Tuning a nanobody against an ArsR-type helix-turn-helix protein

The target is an HTH arsR-type domain-containing protein from the unclassified Parcubacteria group.

Target sequence: MKYSEVERKYKALANRRRLEIINFLAKESKSTVGVIAEKMKLSFNATSRHLQVLKTSGFVESEQVGLEQYYFIADKNDIFIKHILSIL

Starting nanobody, numbered sequentially rather than by an antibody scheme: QVQLQESGGGLVQPGGSLRLSCAASGLTSSIYMMGWFRQAPGKEREFVAMIPWRYSVADYADSVKGRFTISRDNGKNTVYLQMDSLKPEDTAVYYCAADSRYTPDVEDEKKYSSWGQGTQVTVSS

Predicted starting complex, target first:
């Protein structure tokens, strides 16, 4: 893994809201943008932006089901994911 | 194919209030989100507010936060914009918009496939 890739992964996790989202998805297996926004008490757009940062860094993935976009942890065995969940 | 019709515009003094309504008809089961944009004379159309059809969270432009409230009544297929503490710079044609898909760029007018004809709001001293 290159230094720049590691940096991007740590920067994506250096945010309270993104850590909360990861913890929520670990518990719920998957969820929609709207449900996450309600749980986090964030605007819809702010929640979408956090999820895009997590997706770009490879921590979450999404799939369309009907009108909804579901997000879920991409790899539960990811070393970064396992580490942060062990200390939360 | 969703048709949108705005109402509730008018003339109001600074500090006053108006409530806009946007009634949706046609294929309303396909609505994912609805919102409001506005266009002042000689300016580009700008985002005001949006609300997803099935969730309670909403988004607002910074210029209207704390003064405007978007809400919906799904039983009437209607979205409302309560505008309080109106200022002369709020003078514009207000457009209702809707789309059938999730998008991370909810403030981008190009992401909305359905539009109303507009209702004039004039805030004049």
């Amino acid at each position: 893994m290159k230094y720049s890739e590691v940096e991007r992964k740590y920067k994506a996790l250096a945010n309270r809201r993104r850590l909360e989202i990861i913890n929520f998805l670990a518990k719920e297996s998957k969820s929609t943008v709207g449900v996450i926004a309600e749980k986090m008490k964030l605007s819809f757009n702010a929640t979408s932006r956090h999820l895009q940062v997590l997706k770009t860094s490879g921590f979450v993935e999404s799939e369309q089901v009907g009108l909804e976009q579901y997000y879920f942890i991409a790899d539960k065995n990811d070393i970064f994911i396992k580490h942060i969940l062990s200390i939360l | 194919q969703v048709q949108l019709q705005e109402s509730g515009g008018g003339l109001v003094q600074p500090g006053g209030s108006l409530r806009l309504s946007c009634a949706a008809s046609g294929l309303t089961s396909s609505i994912y989100m609805m919102g409001w944009f506005r266009q002042a004379p000689g300016k580009e159309r700008e985002f005001v507010a949006m609300i997803p059809w099935r969730y309670s969270v909403a988004d607002y432009a910074d210029s209207v936060k704390g003064r405007f409230t978007i809400s919906r009544d799904n039983g009437k297929n209607t979205v409302y914009l309560q505008m309080d503490s109106l200022k002369p710079e709020d003078t514009a044609v207000y457009y209702c918009a809707a789309d059938s898909r999730y998008t991370p760029d909810v403030e981008d007018e190009k992401k909305y496939s359905s539009w109303g004809q507009g209702t004039q709001v004039t805030v004049s001293s």

All structures and binding effects here are computed estimates, still to be confirmed by experiment.

Round 1. With Ser30 to Met in CDR1 and Glu107 to Asp in CDR3, the binder is expected to hold the target about as tightly as the baseline, which for now is the starting design. Position 30 only grazes the target's Leu67 with either side chain. Asp107 trades a faint contact with target Asn45 for a salt bridge to Arg49. The charges suit each other, but exposed salt bridges often earn little because water competes for both partners. Neither swap is kept.

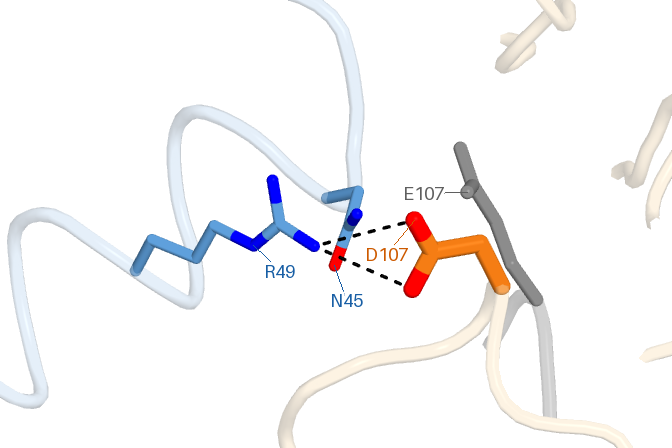
Glu107 to Asp beside target Asn45 and Arg49, with the old side chain in gray, the new one in orange and target residues in blue. Here and below, any dashes link polar atoms that lie close in one sampled model; the text goes by what most predictions agree on, which may be fewer bonds.

Round 2. Swapping Pro52 to Ala and Tyr55 to Glu, both in CDR2, sharply weakens predicted binding. In the baseline, Pro52 rests against the target's Phe44. Tyr55 lies across target Gly34, Val35, Glu38 and Glu68 and hydrogen-bonds to Thr32 and Glu68. The variant has no reliable docked structure, but losing that ring and putting a negative charge near the target's glutamates is a plausible cause. The baseline stands.

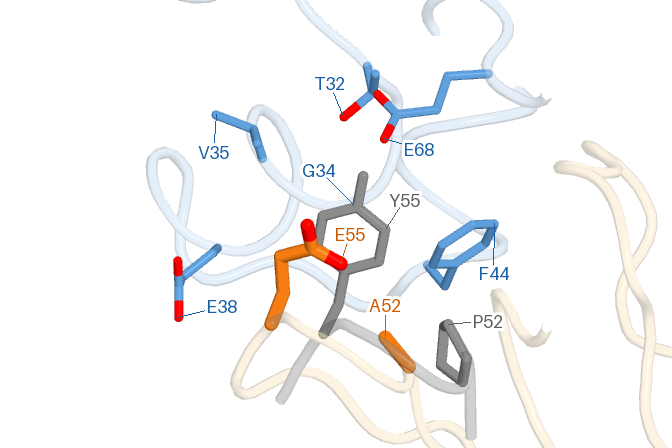
Tyr55 to Glu and Pro52 to Ala, with target Thr32, Gly34, Val35, Glu38, Phe44 and Glu68.

Round 3. The variant with Pro52 to Val and Tyr55 to Thr shows much poorer binding in the model. Again it cannot be placed on the target with any certainty. Threonine is neutral, so charge repulsion cannot be the whole story at position 55. It keeps a hydroxyl but is probably too short to cover tyrosine's patch, though Val52 may share the blame. Both swaps are dropped.

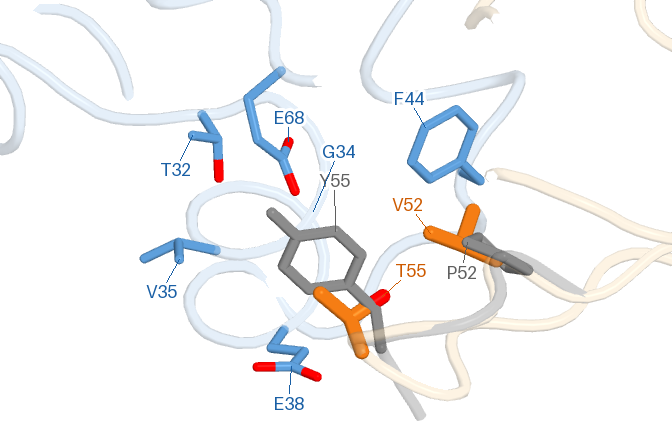
Tyr55 to Thr and Pro52 to Val, overlaid on the baseline pose near target Gly34, Val35, Glu38, Phe44 and Glu68.

Round 4. Ala58 to Gly, in CDR2, behaves as a weaker binder in the prediction. Ala58 only brushes the target's Ser43 and Phe44, whereas Gly58 makes a backbone-to-backbone hydrogen bond with Phe44, and the binder's Asp59 gains a bond to Ser43. However, the binder's Val57 and Asp59 both stop packing against Phe44. That lost contact, perhaps along with glycine's flexibility, seems to outweigh the new bonds. Alanine stays.

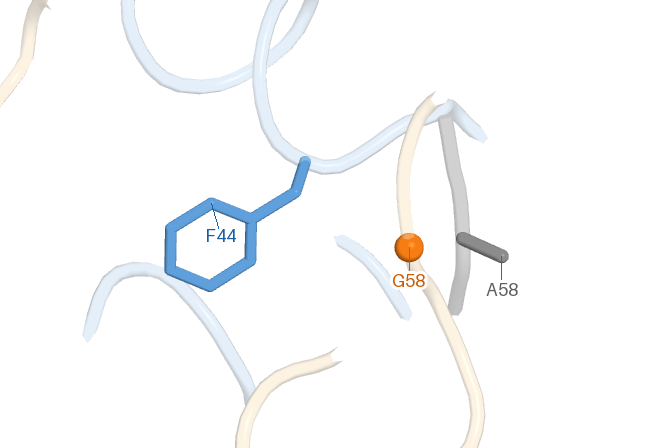
Ala58 to Gly next to target Phe44.

Round 5. The predicted effect of Pro52 to Leu with Ala58 to Thr is stronger binding. Leu52 keeps the contact with target Phe44, offering a larger hydrophobic side chain to the ring. Thr58 makes the same backbone bond as glycine did, but this time the binder's Val57 stays against Phe44. There are costs: the binder's Tyr32 leaves Phe44, Ser56 gives up a hydrogen bond to Glu38, and Asp59 loses its bond to the Phe44 backbone. The credit cannot be divided between the swaps, and both enter the baseline.

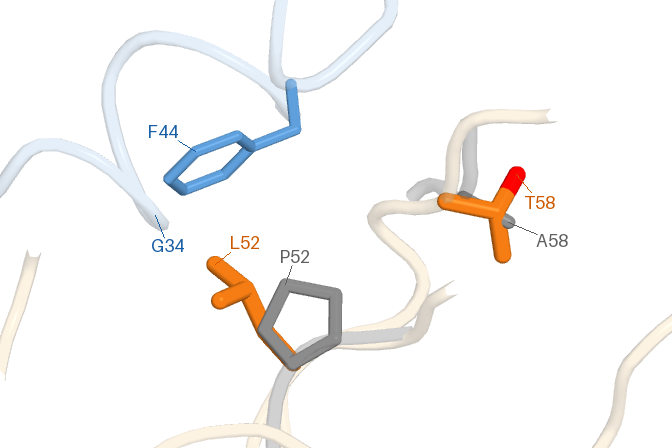
Pro52 to Leu and Ala58 to Thr, with target Gly34 and Phe44.

Round 6. Changing Val57 to Phe in CDR2 brings a large predicted loss of affinity. Valine nestles among the target's Ala37, Glu38 and Phe44, and with phenylalanine no dependable complex emerges. Both side chains are hydrophobic, so the likely problem is an aromatic ring too big for the space. Val57 is retained.

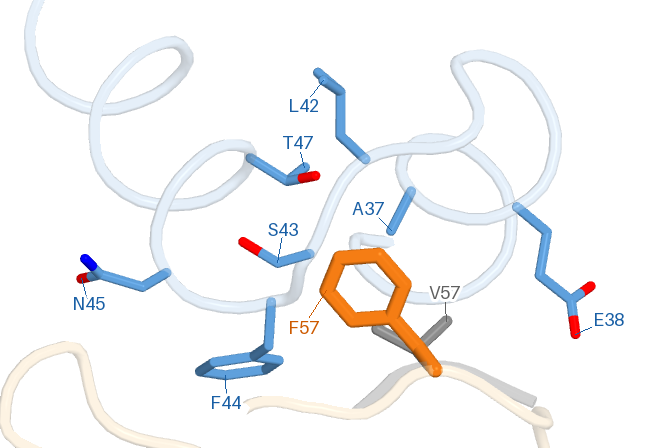
Val57 to Phe, overlaid on the baseline pose among target Ala37, Glu38, Leu42, Phe44 and Asn45.

Round 7. With Val106 to Arg in CDR3, the binder is expected to grip the target far less tightly than the baseline. Val106 is another compact hydrophobic residue touching the target's Phe44. The arginine variant has no trustworthy pose, so there are no new contacts to inspect, but a long, charged side chain presumably fits this spot badly. The swap is discarded.

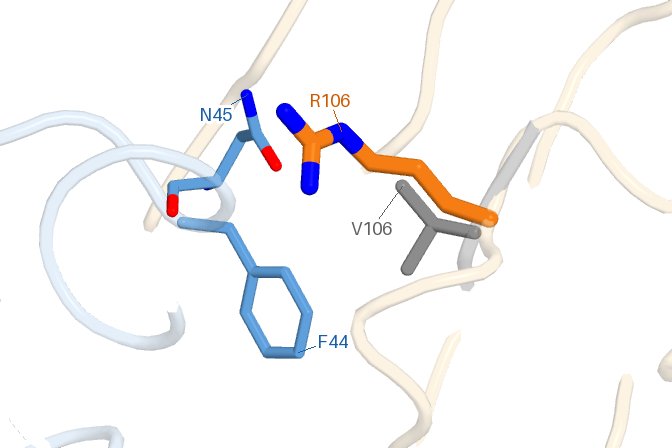
Val106 to Arg, overlaid on the baseline pose beside target Phe44 and Asn45.

Round 8. Swapping Pro104 to Met in CDR3 strengthens predicted binding. Proline only skims the target's Phe44, Asn45 and Ser48, while methionine settles along the helix against Ser48, Arg49 and Gln52. These residues are polar, but their carbon atoms offer a surface that a long, flexible, nonpolar side chain can follow. That added reach probably explains the gain, and Met104 joins the baseline.

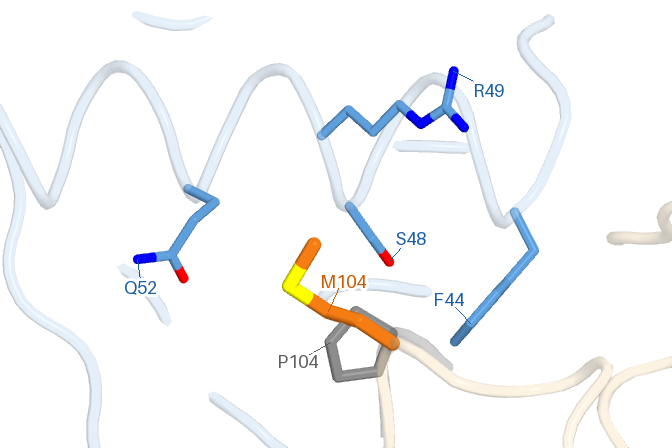
Pro104 to Met, with target Phe44, Ser48, Arg49 and Gln52.

Round 9. The variant with Thr28 to Ile in CDR1 and Glu109 to Pro in CDR3 shows better computed binding. Neither position makes lasting contact with the target before or after, so the contacts do not explain the result. Proline might steady CDR3, but that is a guess. Both swaps are carried forward.

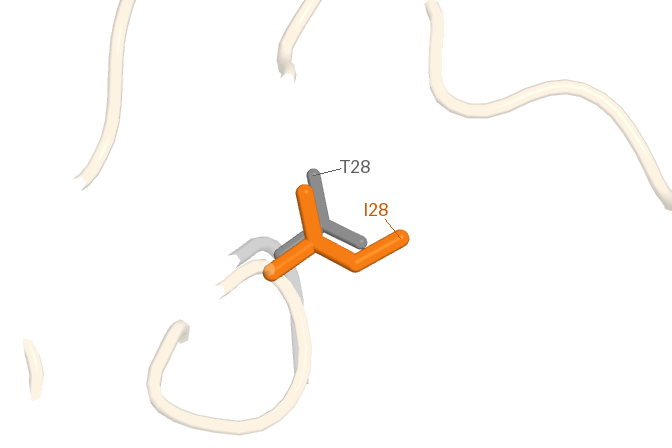
Thr28 to Ile, with no target residue close enough to draw.

Round 10. Tyr55 to Leu with Tyr102 to Arg behaves as a badly compromised binder in the model. Leu55 still covers target Gly34, Val35 and Glu38 but cannot make tyrosine's hydrogen bonds to Thr32 and Glu68. In CDR3, Tyr102 sits against target Val33, Phe44 and Gln69 and bonds to Ser48. Arg102 leaves that site for Leu67 and a salt bridge with Glu68. Nearby contacts shuffle too, with the binder's Asp59 and Glu107 bonding to Asn45 and Met104 exchanging Gln52 for Val33. The new polar links apparently cannot replace the tyrosines' mix of packing and hydrogen bonding, and the baseline is unchanged.

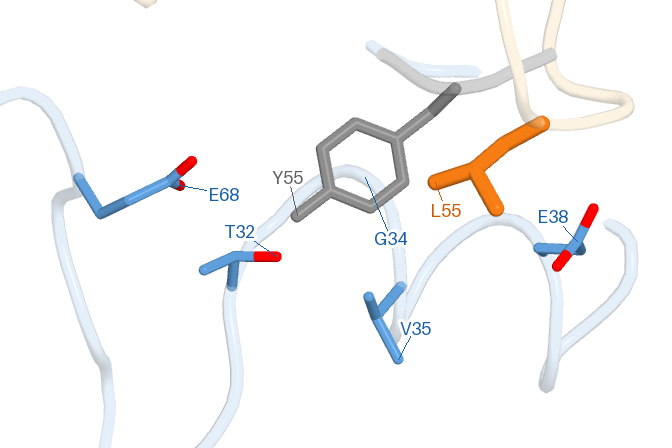
Tyr55 to Leu, with target Thr32, Gly34, Val35, Glu38 and Glu68.

Round 11. The predicted effect of Arg54 to Glu with Tyr55 to His, both in CDR2, is weaker binding. Arg54 lightly touches the target's Leu67 and Glu68, and Glu54 loses even that. His55 keeps a ring over Gly34, Val35 and Glu38 and bonds to Glu38, but no longer reaches Thr32 or Glu68. This partial mimicry may be why the predicted drop is milder than in the earlier Tyr55 variants, although the accompanying swaps differ. Neither change is adopted.

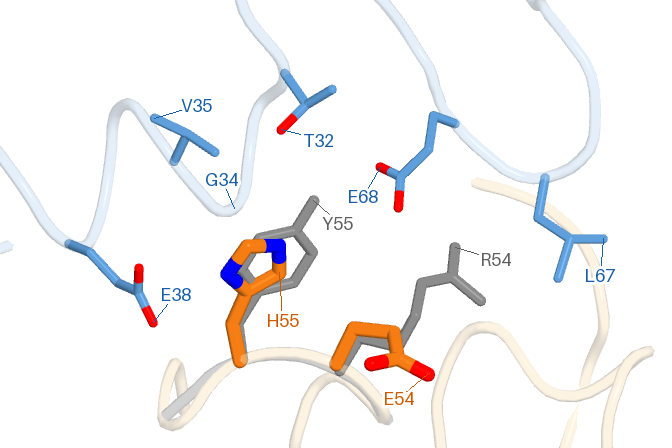
Tyr55 to His and Arg54 to Glu, with target Thr32, Gly34, Val35, Glu38, Leu67 and Glu68.

Round 12. Combining Ser29 to Trp in CDR1 with Val106 to Leu gives a steep fall in predicted affinity. Trp29, like serine, hardly meets the target's Leu67. Leu106 stays on Phe44 and adds contact with Asn45, so the contacts give no clear reason for the fall. Position 106 may have little room for anything larger than valine, or tryptophan may disturb CDR1. Both are left behind.

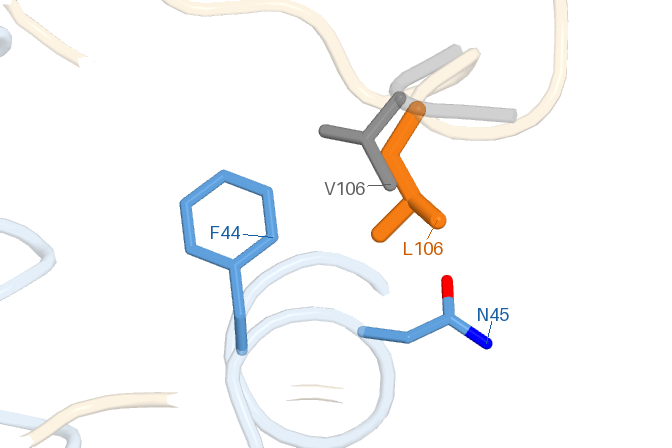
Val106 to Leu beside target Phe44 and Asn45.

Round 13. With Met34 to Val in CDR1, plus Asp99 to Leu and Glu107 to Asp in CDR3, the binder is expected to bind more tightly than the baseline. None of these positions holds a persistent target contact, and Asp107 does not repeat its salt bridge from round 1. Elsewhere in the binder, Tyr32 now meets target Glu68, Met33 reaches Phe44, and Arg101 hydrogen-bonds to Gln64. This suggests an indirect effect on how the loops sit, which cannot be assigned to any one swap. All three go into the baseline.

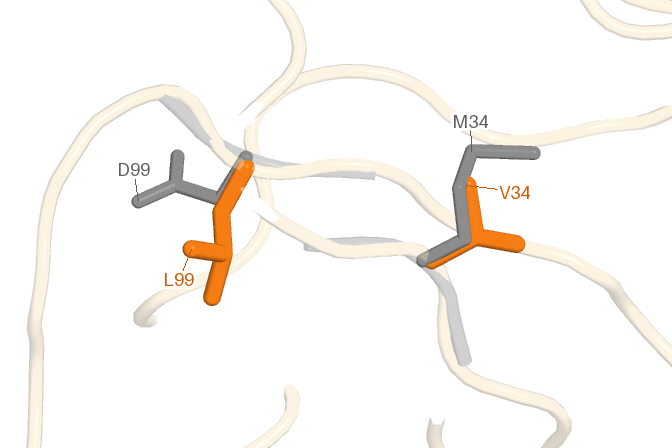
Met34 to Val and Asp99 to Leu, with no target residue near enough to show.

Round 14. Swapping Arg101 to Gln in CDR3 leaves predicted binding about where it is. Arginine leans on the target's Gln64 and hydrogen-bonds to it, while glutamine only grazes Gln64 and Leu67. The bond therefore seems to contribute little and is unlikely to explain the previous round by itself. The baseline keeps Arg101.

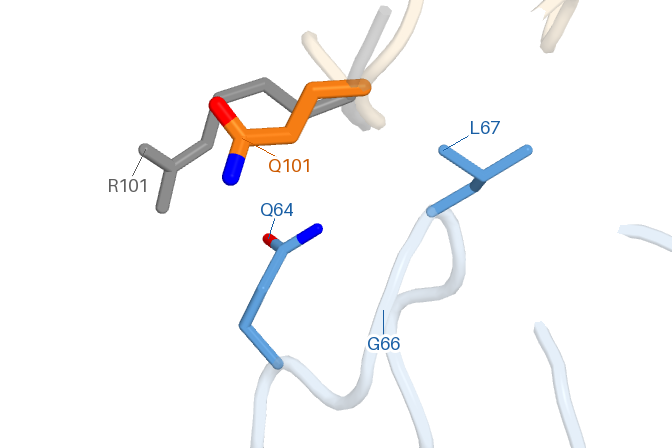
Arg101 to Gln near target Gln64, Gly66 and Leu67.

Round 15. The variant with Leu52 to Pro and Met104 to Pro, restoring both original prolines, shows much poorer modelled binding. Pro52 still touches target Phe44. Pro104 contacts Gln52 and bonds to Ser48 through its backbone, but methionine's packing against Ser48 is gone. The binder's Thr58 also loses its backbone bond to Phe44, and gains at Ser56, Arg101 and Tyr102 evidently do not compensate. The result agrees with rounds 5 and 8, so Leu52 and Met104 stay.

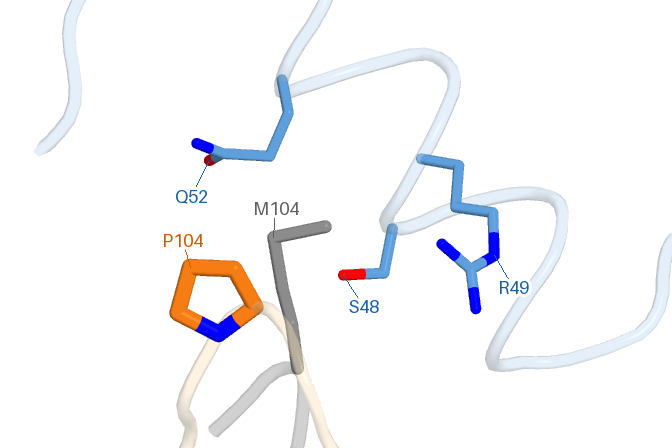
Met104 to Pro, with target Ser48, Arg49 and Gln52.

Round 16. A variant carrying Tyr55 to Lys, Arg101 to Ala and Val106 to Trp behaves as a far weaker binder in the prediction. No credible docked arrangement is found. Lysine might seem a match for the target's Glu38 and Glu68, but it lacks tyrosine's flat ring, and tryptophan may crowd Phe44. Given round 14, Ala101 is the least likely culprit, though the effects cannot be separated. None is kept.

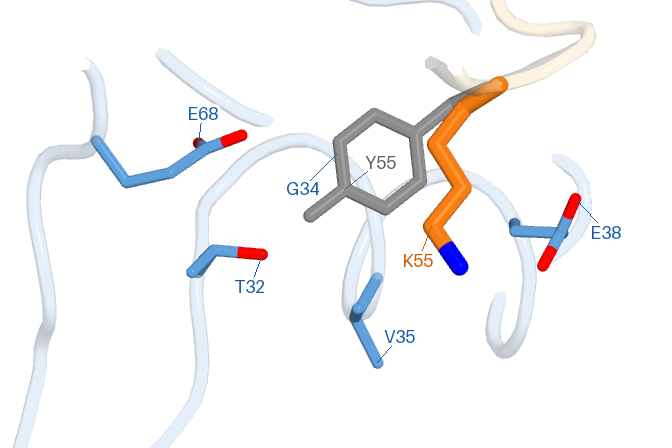
Tyr55 to Lys, with target Thr32, Gly34, Val35, Glu38 and Glu68.

The best design overall is the one from round 13, with a confidently modelled interface and much stronger predicted binding than the start. It carries Ile28, Val34, Leu52, Thr58, Leu99, Met104, Asp107 and Pro109.

Final sequence: QVQLQESGGGLVQPGGSLRLSCAASGLISSIYMVGWFRQAPGKEREFVAMILWRYSVTDYADSVKGRFTISRDNGKNTVYLQMDSLKPEDTAVYYCAALSRYTMDVDDPKKYSSWGQGTQVTVSS

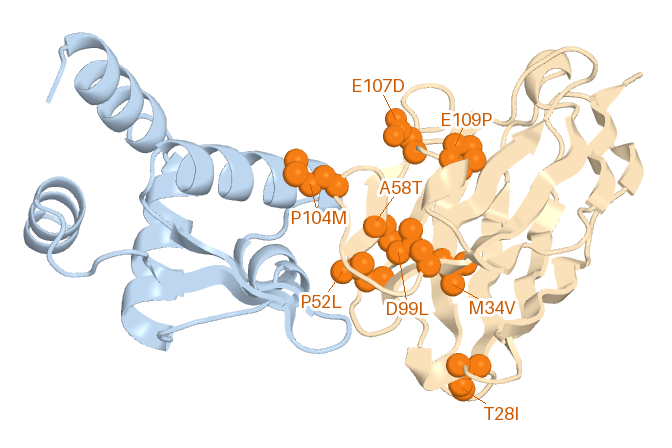
The whole final complex, with the target in pale blue, the binder in pale orange and side chains that differ from the start as orange spheres.

The predictions favor a binder that surrounds the target's Phe44 with hydrophobic side chains, here Met33, Met50, Leu52, Val57, Tyr102 and Val106, while Thr58 bonds to its backbone. They favor compact valines at binder positions 57 and 106, and a long, flexible residue such as methionine at 104 to lie along target Ser48 and Gln52. They also favor tyrosines that both pack and hydrogen-bond: Tyr55 to target Thr32 and Glu68, and Tyr102 to Ser48. Every variant lacking either tyrosine has weaker predicted binding, although each carries other swaps as well.

On this evidence, avoid bulk at 57, bulk or charge at 106, glycine at 58 and a return to prolines at 52 and 104. Added salt bridges and outlying hydrogen bonds show little predicted benefit, while positions that never touch the target are worth exploring once the packing around Phe44 is in place.